Side-chain edits in a minibinder for glutamyl-tRNA amidotransferase

The target was a bacterial glutamyl-tRNA amidotransferase, possibly a single domain of it.

Target sequence: MLIDDIKKRIIVAMKAKNTQERDILKVVLGDLQIQETRKGEALTDAESQQIIRKVIKGNNELLAAANDPAVAEKVGQENAILDSLLPQSLTPEQIVEALAPVADAVLAAGNDGQATGVAMKHLKSNGAEVQGQDVSAAVRQMRAG

Starting binder sequence: SEAEYREKEARLEFNYLNAEVQFLLGLADAATDPAIKRQILELAAGLVREQQRVFDTLSPASQAELISDLRGVQDAVEEDLS

Here is the predicted structure of the unmutated complex.
């Protein structure tokens, strides 16, 4: 269970006096525990990963609003810690390679949105871990030539 | 019971808010732009007010357990805003 891994990692961070990792993991743990209580049962790993991705998205909004390099660096380091809890996602370049079996369908789609839909269907059916923005980037790269 | 469920949820919300305030205090400490630092601290102050509101709904036993956490973040935010 991902929530148990986070608890163990907090203990490790405390022993290492890694206050930055400890603090962001406590925020994640707190959010997960509230959602688990509201659901009335344990979260699946997929549900926990979605909550972590929402925390990353909120941090990216802070990055976009912050005009302070030290804040941007700290938020970036927090996001790196959060990304380390998630399955490794394919890069746009790896996505292009993974889309080879459906490249004709991706290129034949009427627009980038339809092409992204074709790409997402194929990637999800093969169990690939991807971010929508990376799939969109890969599709645009393929269609631009 | 419903009262026990509400108490459990309020304690979790208190702990979540405490963690968020601690994160924001660390972020504000890193900030070099005074305007950005103040914006982060004002967000933290808002969360501390919510944490106080949640604290007020807790049983006396829970309040006795959690009062030092609440005072700690209140004092830290107040000092940094001064």

All structures and binding outcomes described here were computed rather than measured.

(1) For binding the target, Q51→L was predicted to be neutral. Q51 lay in the binder's second helix and made no lasting contact with the target, and neither did the leucine that replaced it. Exchanging a polar amide for a hydrocarbon probably mattered little because neither had a partner across the interface. The starting binder remained the parent sequence.

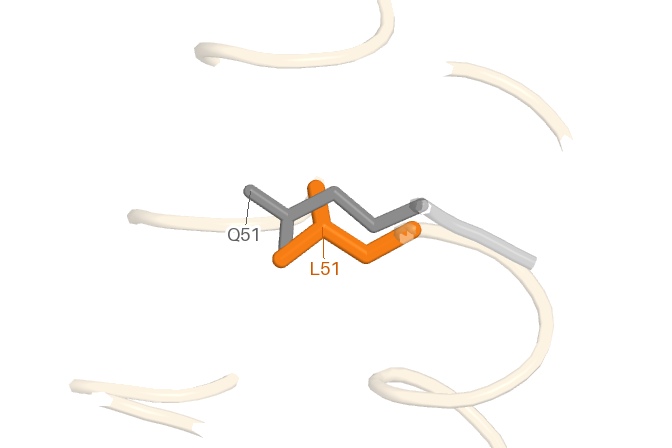
Binder edit Q51→L, with the old side chain gray and the new one orange; target residues, blue in close-ups, were too distant to be drawn. The close-ups each come from a single predicted structure, whose polar contacts are dashed; the text goes by what most predictions agree on, which may be fewer bonds.

(2) Given A30→Q, the design was expected to fall far short of the parent sequence in binding the target. Binder A30, at the end of the first helix, had only grazed target A70 and K74. With the longer, polar glutamine, the complex could not be modelled reliably, so there were no new contacts to explain the loss. Alanine was kept.

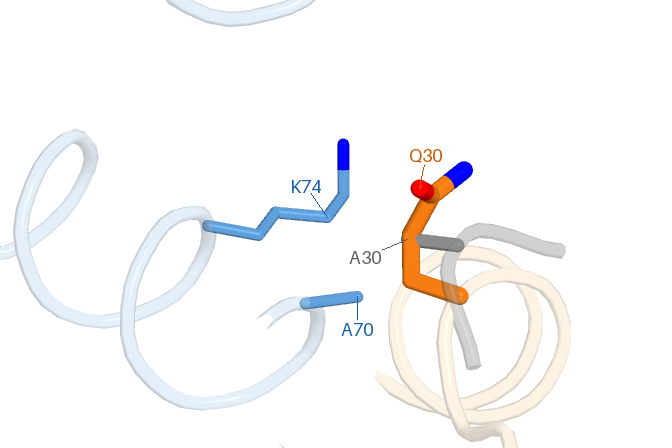
Binder edit A30→Q, shown with target A70 and K74.

(3) With A19→Q on the binder, predicted affinity decreased sharply relative to the parent sequence. A19, in the first helix, had rested against K26 and V27 on a target helix, whereas the glutamine design had no dependable placement. Alanine lets helices approach closely, and a longer polar side chain may have been hard to fit between them. The edit was dropped.

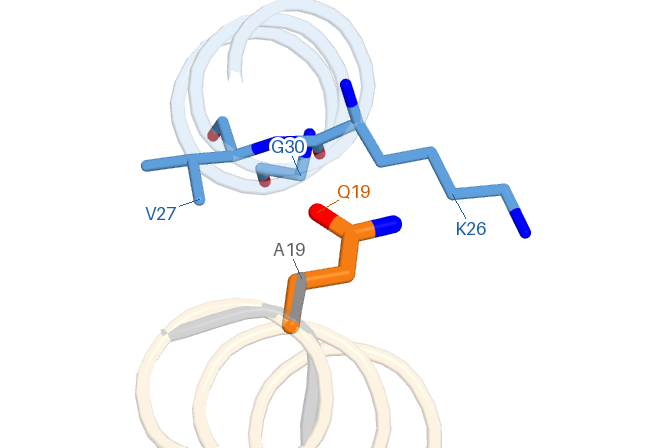
Binder edit A19→Q, overlaid on the parent's pose beside target K26, V27 and G30.

(4) As far as binding went, A31→N was predicted to be strongly detrimental. Binder A31 sat in the loop after the first helix, in glancing contact with target D68 and V71. The asparagine design's position on the target was uncertain. A larger residue may have disturbed the adjoining binder residues T32 and D33, which had hydrogen-bonded to target D68. A31 stayed.

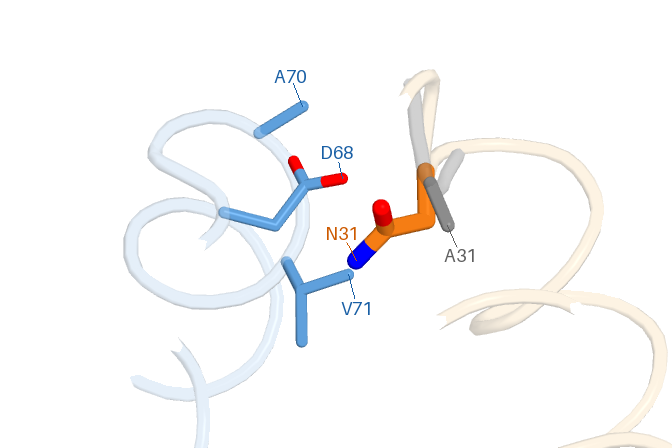
Binder edit A31→N, overlaid on the parent's pose beside target D68, A70 and V71.

(5) The design carrying L12→K was expected to bind far more weakly than the parent sequence. L12, in the binder's first helix, had packed against target Q33, and no trustworthy complex emerged with lysine. The edit replaced a branched hydrocarbon with a flexible, charged chain, which would plausibly be costly to shield from water at the interface. Leucine was retained.

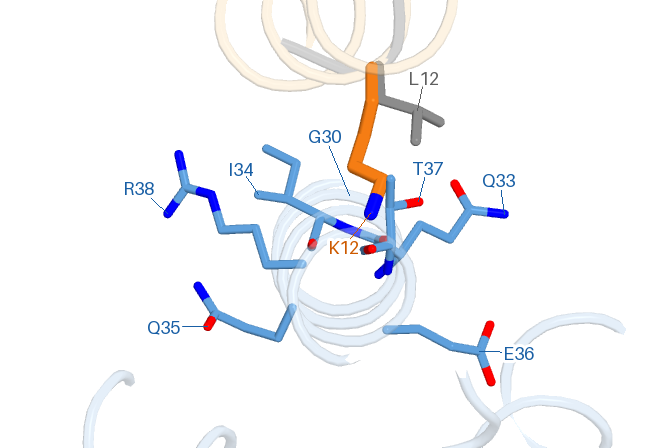
Binder edit L12→K, overlaid on the parent's pose near target residues including Q33, I34, T37 and R38.

(6) With Y16→E, computed affinity fell far below that of the parent sequence. Y16, in the binder's first helix, had covered target G30, D31 and I34, but the glutamate design could not be placed with confidence. Glycine leaves room on a helix surface for an aromatic ring to lie flat. Glutamate probably gave up that fit and may also have been repelled by target D31. Tyrosine stayed.

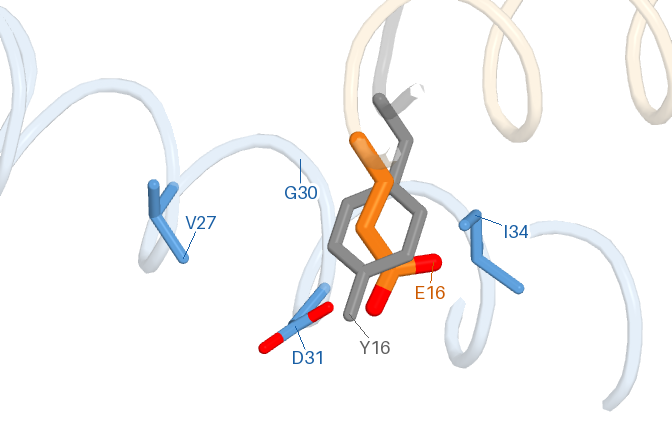
Binder edit Y16→E, shown with target V27, G30, D31 and I34.

(7) In terms of predicted binding, K8→T was neutral. K8, early in the binder's first helix, had brushed target T37, and the shorter threonine made no consistent contact. Neither that marginal touch nor the lysine's positive charge appeared to contribute much. The parent sequence was left unchanged.

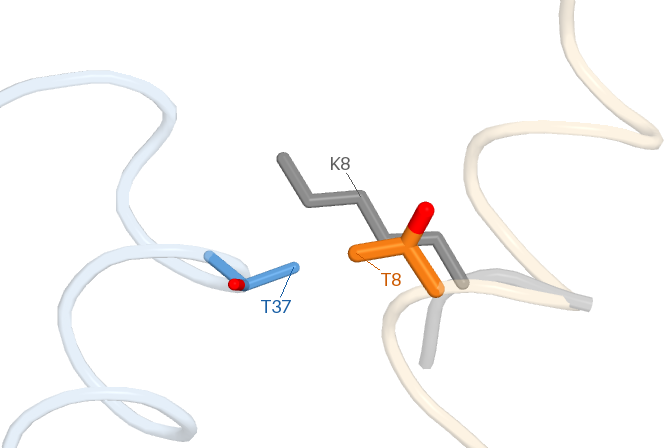
Binder edit K8→T, shown with target T37.

(8) Given E13→Q, the design was expected to surpass the parent sequence in binding the target. E13, in the binder's first helix, had only skimmed target I34 and R38, whereas glutamine packed against I34. The two side chains are nearly the same size, so the gain probably arose because an uncharged amide sits more comfortably than a carboxylate beside a hydrophobic residue. This design became the parent sequence.

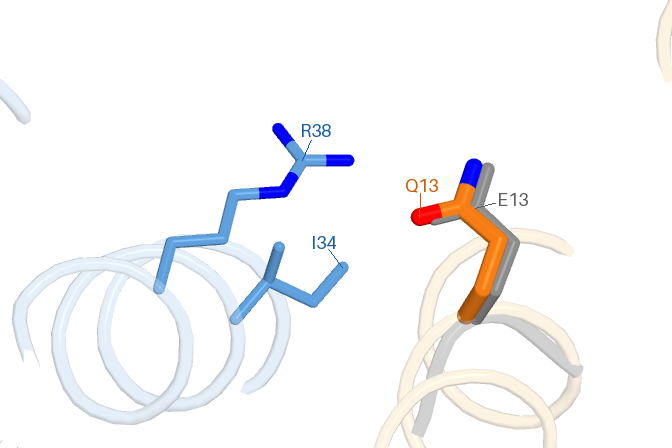
Binder edit E13→Q, shown with target I34 and R38.

(9) With E9→W on the binder, predicted affinity decreased greatly relative to the parent sequence. E9, in the first helix, had formed a salt bridge with target R38. Tryptophan instead lay against target I34, T37 and R38, while farther along the helix binder L27 lost its contact with target V71. The broader packing apparently could not make up for the charge pair and the distant contact. E9 was kept.

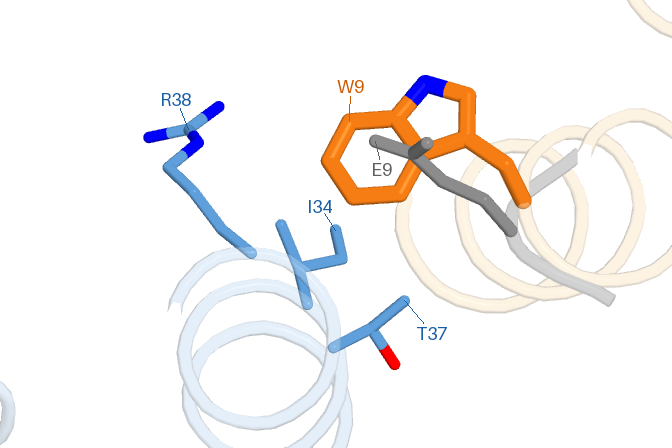
Binder edit E9→W, shown with target I34, T37 and R38.

(10) For binding the target, A31→I was computed to be highly detrimental. The binder's loop alanine had lightly touched target D68 and V71, and isoleucine left the complex without a reliable model. Since polar asparagine and hydrophobic isoleucine both fared badly here, the likelier constraint was size or loop geometry rather than polarity. The edit was not carried forward.

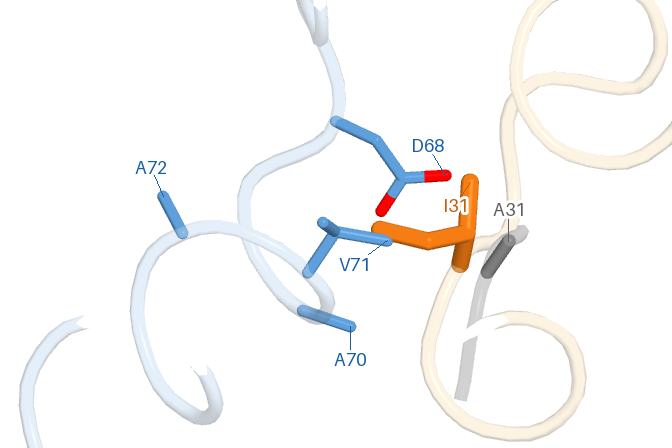
Binder edit A31→I, overlaid on the parent's pose beside target D68, A70, V71 and A72.

(11) The design with E20→R was expected to bind better than the parent sequence. At this site in the binder's first helix, glutamate and arginine both packed against target V27, but after the edit binder L12 also reached target I34. Arginine may have helped seat the helix, or its positive charge may have suited a target helix bearing D23 and D31, although no salt bridge appeared. R20 joined Q13 in the parent sequence.

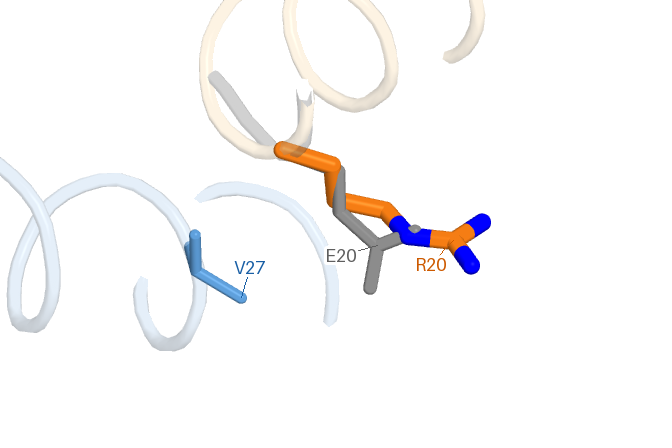
Binder edit E20→R, shown with target V27.

(12) With A19→D, modelled affinity decreased relative to the parent sequence. In the binder's first helix, aspartate traded alanine's packing against target K26 and V27 for a salt bridge to K26. Meanwhile binder K8 and L12 lost contact with target T37, and binder F23 with target V27. Accommodating the larger, charged residue seemed to shift the helix, at a cost the salt bridge did not repay. A19 remained.

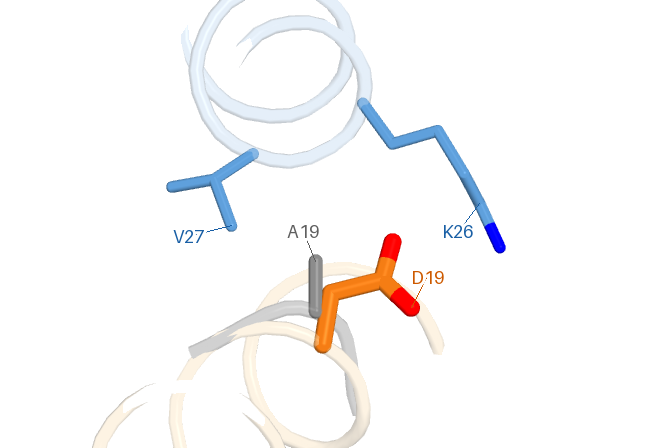
Binder edit A19→D, shown with target K26 and V27.

(13) As far as binding went, Q13→M was predicted to be neutral. Methionine leaned on target I34 from the binder's first helix, as glutamine had, consistent with a site that suited uncharged side chains. Elsewhere, binder L12 lost contact with target I34, and binder Y16 and F23 with target V27, which may have offset any benefit of a more hydrophobic residue. The parent sequence kept Q13.

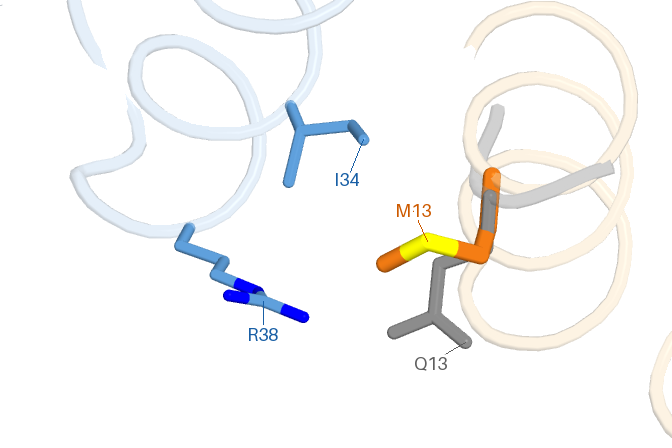
Binder edit Q13→M, shown with target I34 and R38.

(14) Given A19→Q, this time alongside binder Q13 and R20, the design was expected to fall far short of the parent sequence in binding. Alanine's close fit against target K26 and V27 again gave way to an uncertain complex. Together with the milder loss from the shorter aspartate, this suggested that space was limited at this point on the first helix. Alanine was again retained.

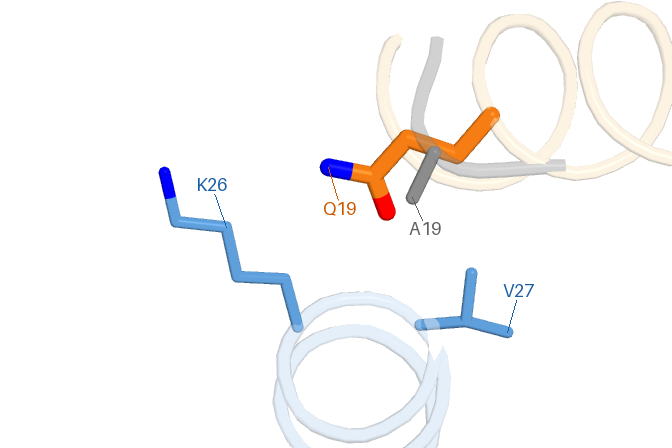
Binder edit A19→Q, shown with target K26 and V27.

(15) With A30→W on the binder, predicted affinity roughly matched that of the parent sequence. Where alanine had just reached target A70 and K74 from the end of the first helix, tryptophan spread over A70, E73 and K74, although binder F23 lost contact with target V27. Bulk alone therefore seemed unlikely to explain the earlier result with glutamine, though that edit was made on a different parent. A30 stayed.

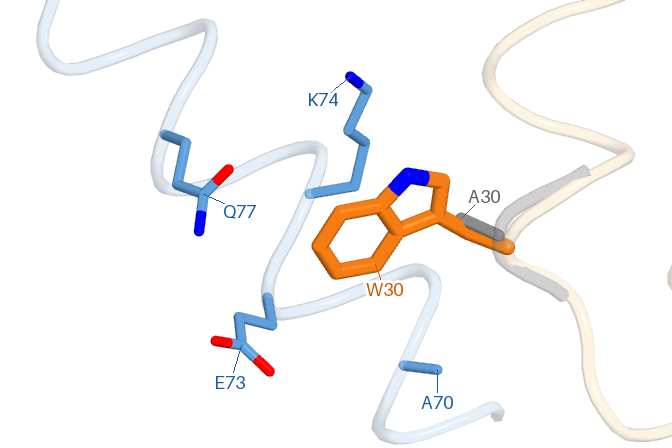
Binder edit A30→W, shown with target A70, E73, K74 and Q77.

(16) For binding the target, F23→K was predicted to be strongly beneficial. F23, in the binder's first helix, had packed against target I24, V27 and E78. Lysine preserved those contacts while adding a hydrogen bond to target N59 and a salt bridge with E78, and I40 in the binder's second helix came to rest on target V71. Lysine's hydrocarbon stem probably stood in for the ring, while its charged tip satisfied polar groups that phenylalanine could not. K23 entered the parent sequence.

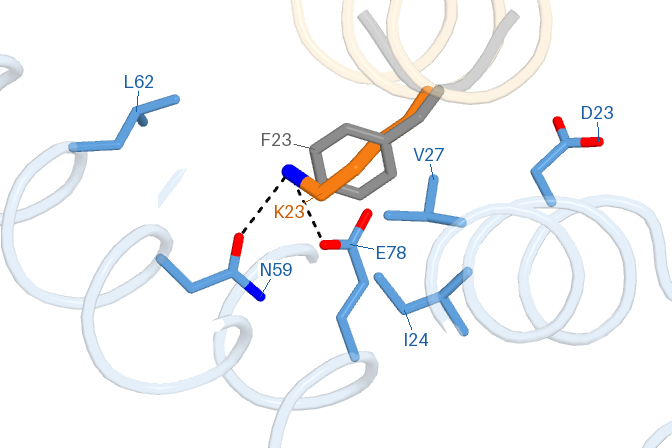
Binder edit F23→K, shown with target D23, I24, V27, N59, L62 and E78.

(17) Given Q39→F, the design was expected to bind about as well as the parent sequence. Q39, in the binder's second helix, had made only faint contact with target A65, whereas phenylalanine lay against A65 and A66. These small side chains may have offered too little surface for the ring to make a difference. The edit was not adopted.

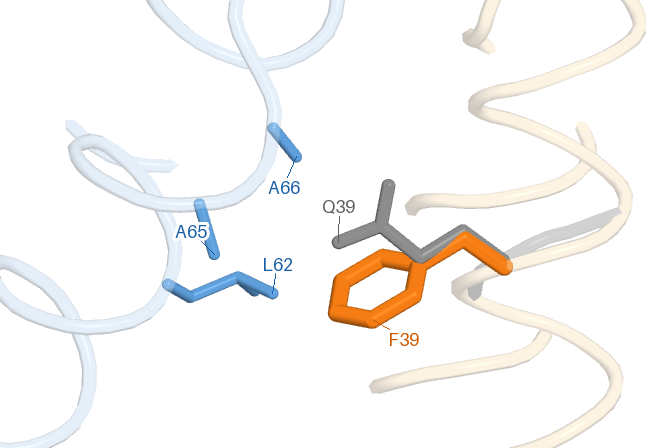
Binder edit Q39→F, shown with target L62, A65 and A66.

The best design overall carried E13→Q + E20→R + F23→K. It was predicted to bind far better than the starting binder, and its interface was modelled with confidence.

Final binder sequence: SEAEYREKEARLQFNYLNARVQKLLGLADAATDPAIKRQILELAAGLVREQQRVFDTLSPASQAELISDLRGVQDAVEEDLS

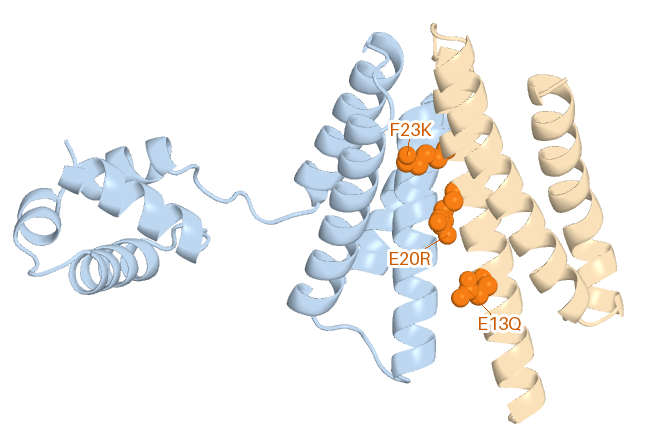
The whole final complex, with the target pale blue, the binder pale orange and the side chains of E13→Q + E20→R + F23→K as orange spheres.

Taken together, the predictions favored a binder whose first helix carried most of the interface. Toward one end, they favored an acidic residue at binder position 9 to pair with target R38, a hydrophobic leucine at 12 against target Q33, I34 and T37, and an uncharged glutamine or methionine at 13 beside target I34. In the middle, they favored an aromatic tyrosine at 16 over target G30, a small alanine at 19 against target K26 and V27, and arginine over glutamate at 20. At 23, the preferred residue was lysine, able to pack on target I24 and V27 while reaching N59 and E78.

Beyond this stretch, binder L27 rested on target K74 and V75, and I36 and I40 gave support from the second helix, though none of these was edited. The binder's loop held target D68 through hydrogen bonds from T32 and D33, and fared best with alanine at 31.

The predictions disfavored enlarging binder A19 or A31, putting lysine at 12, glutamate at 16 or glutamine at 30, and trading the salt bridge at 9 for bulk. Extra aromatic packing at 30 or 39 brought no clear gain, nor did the edits at 8 and 51. What the predictions rewarded was a better match of charge and polarity that left the packing along the first helix intact.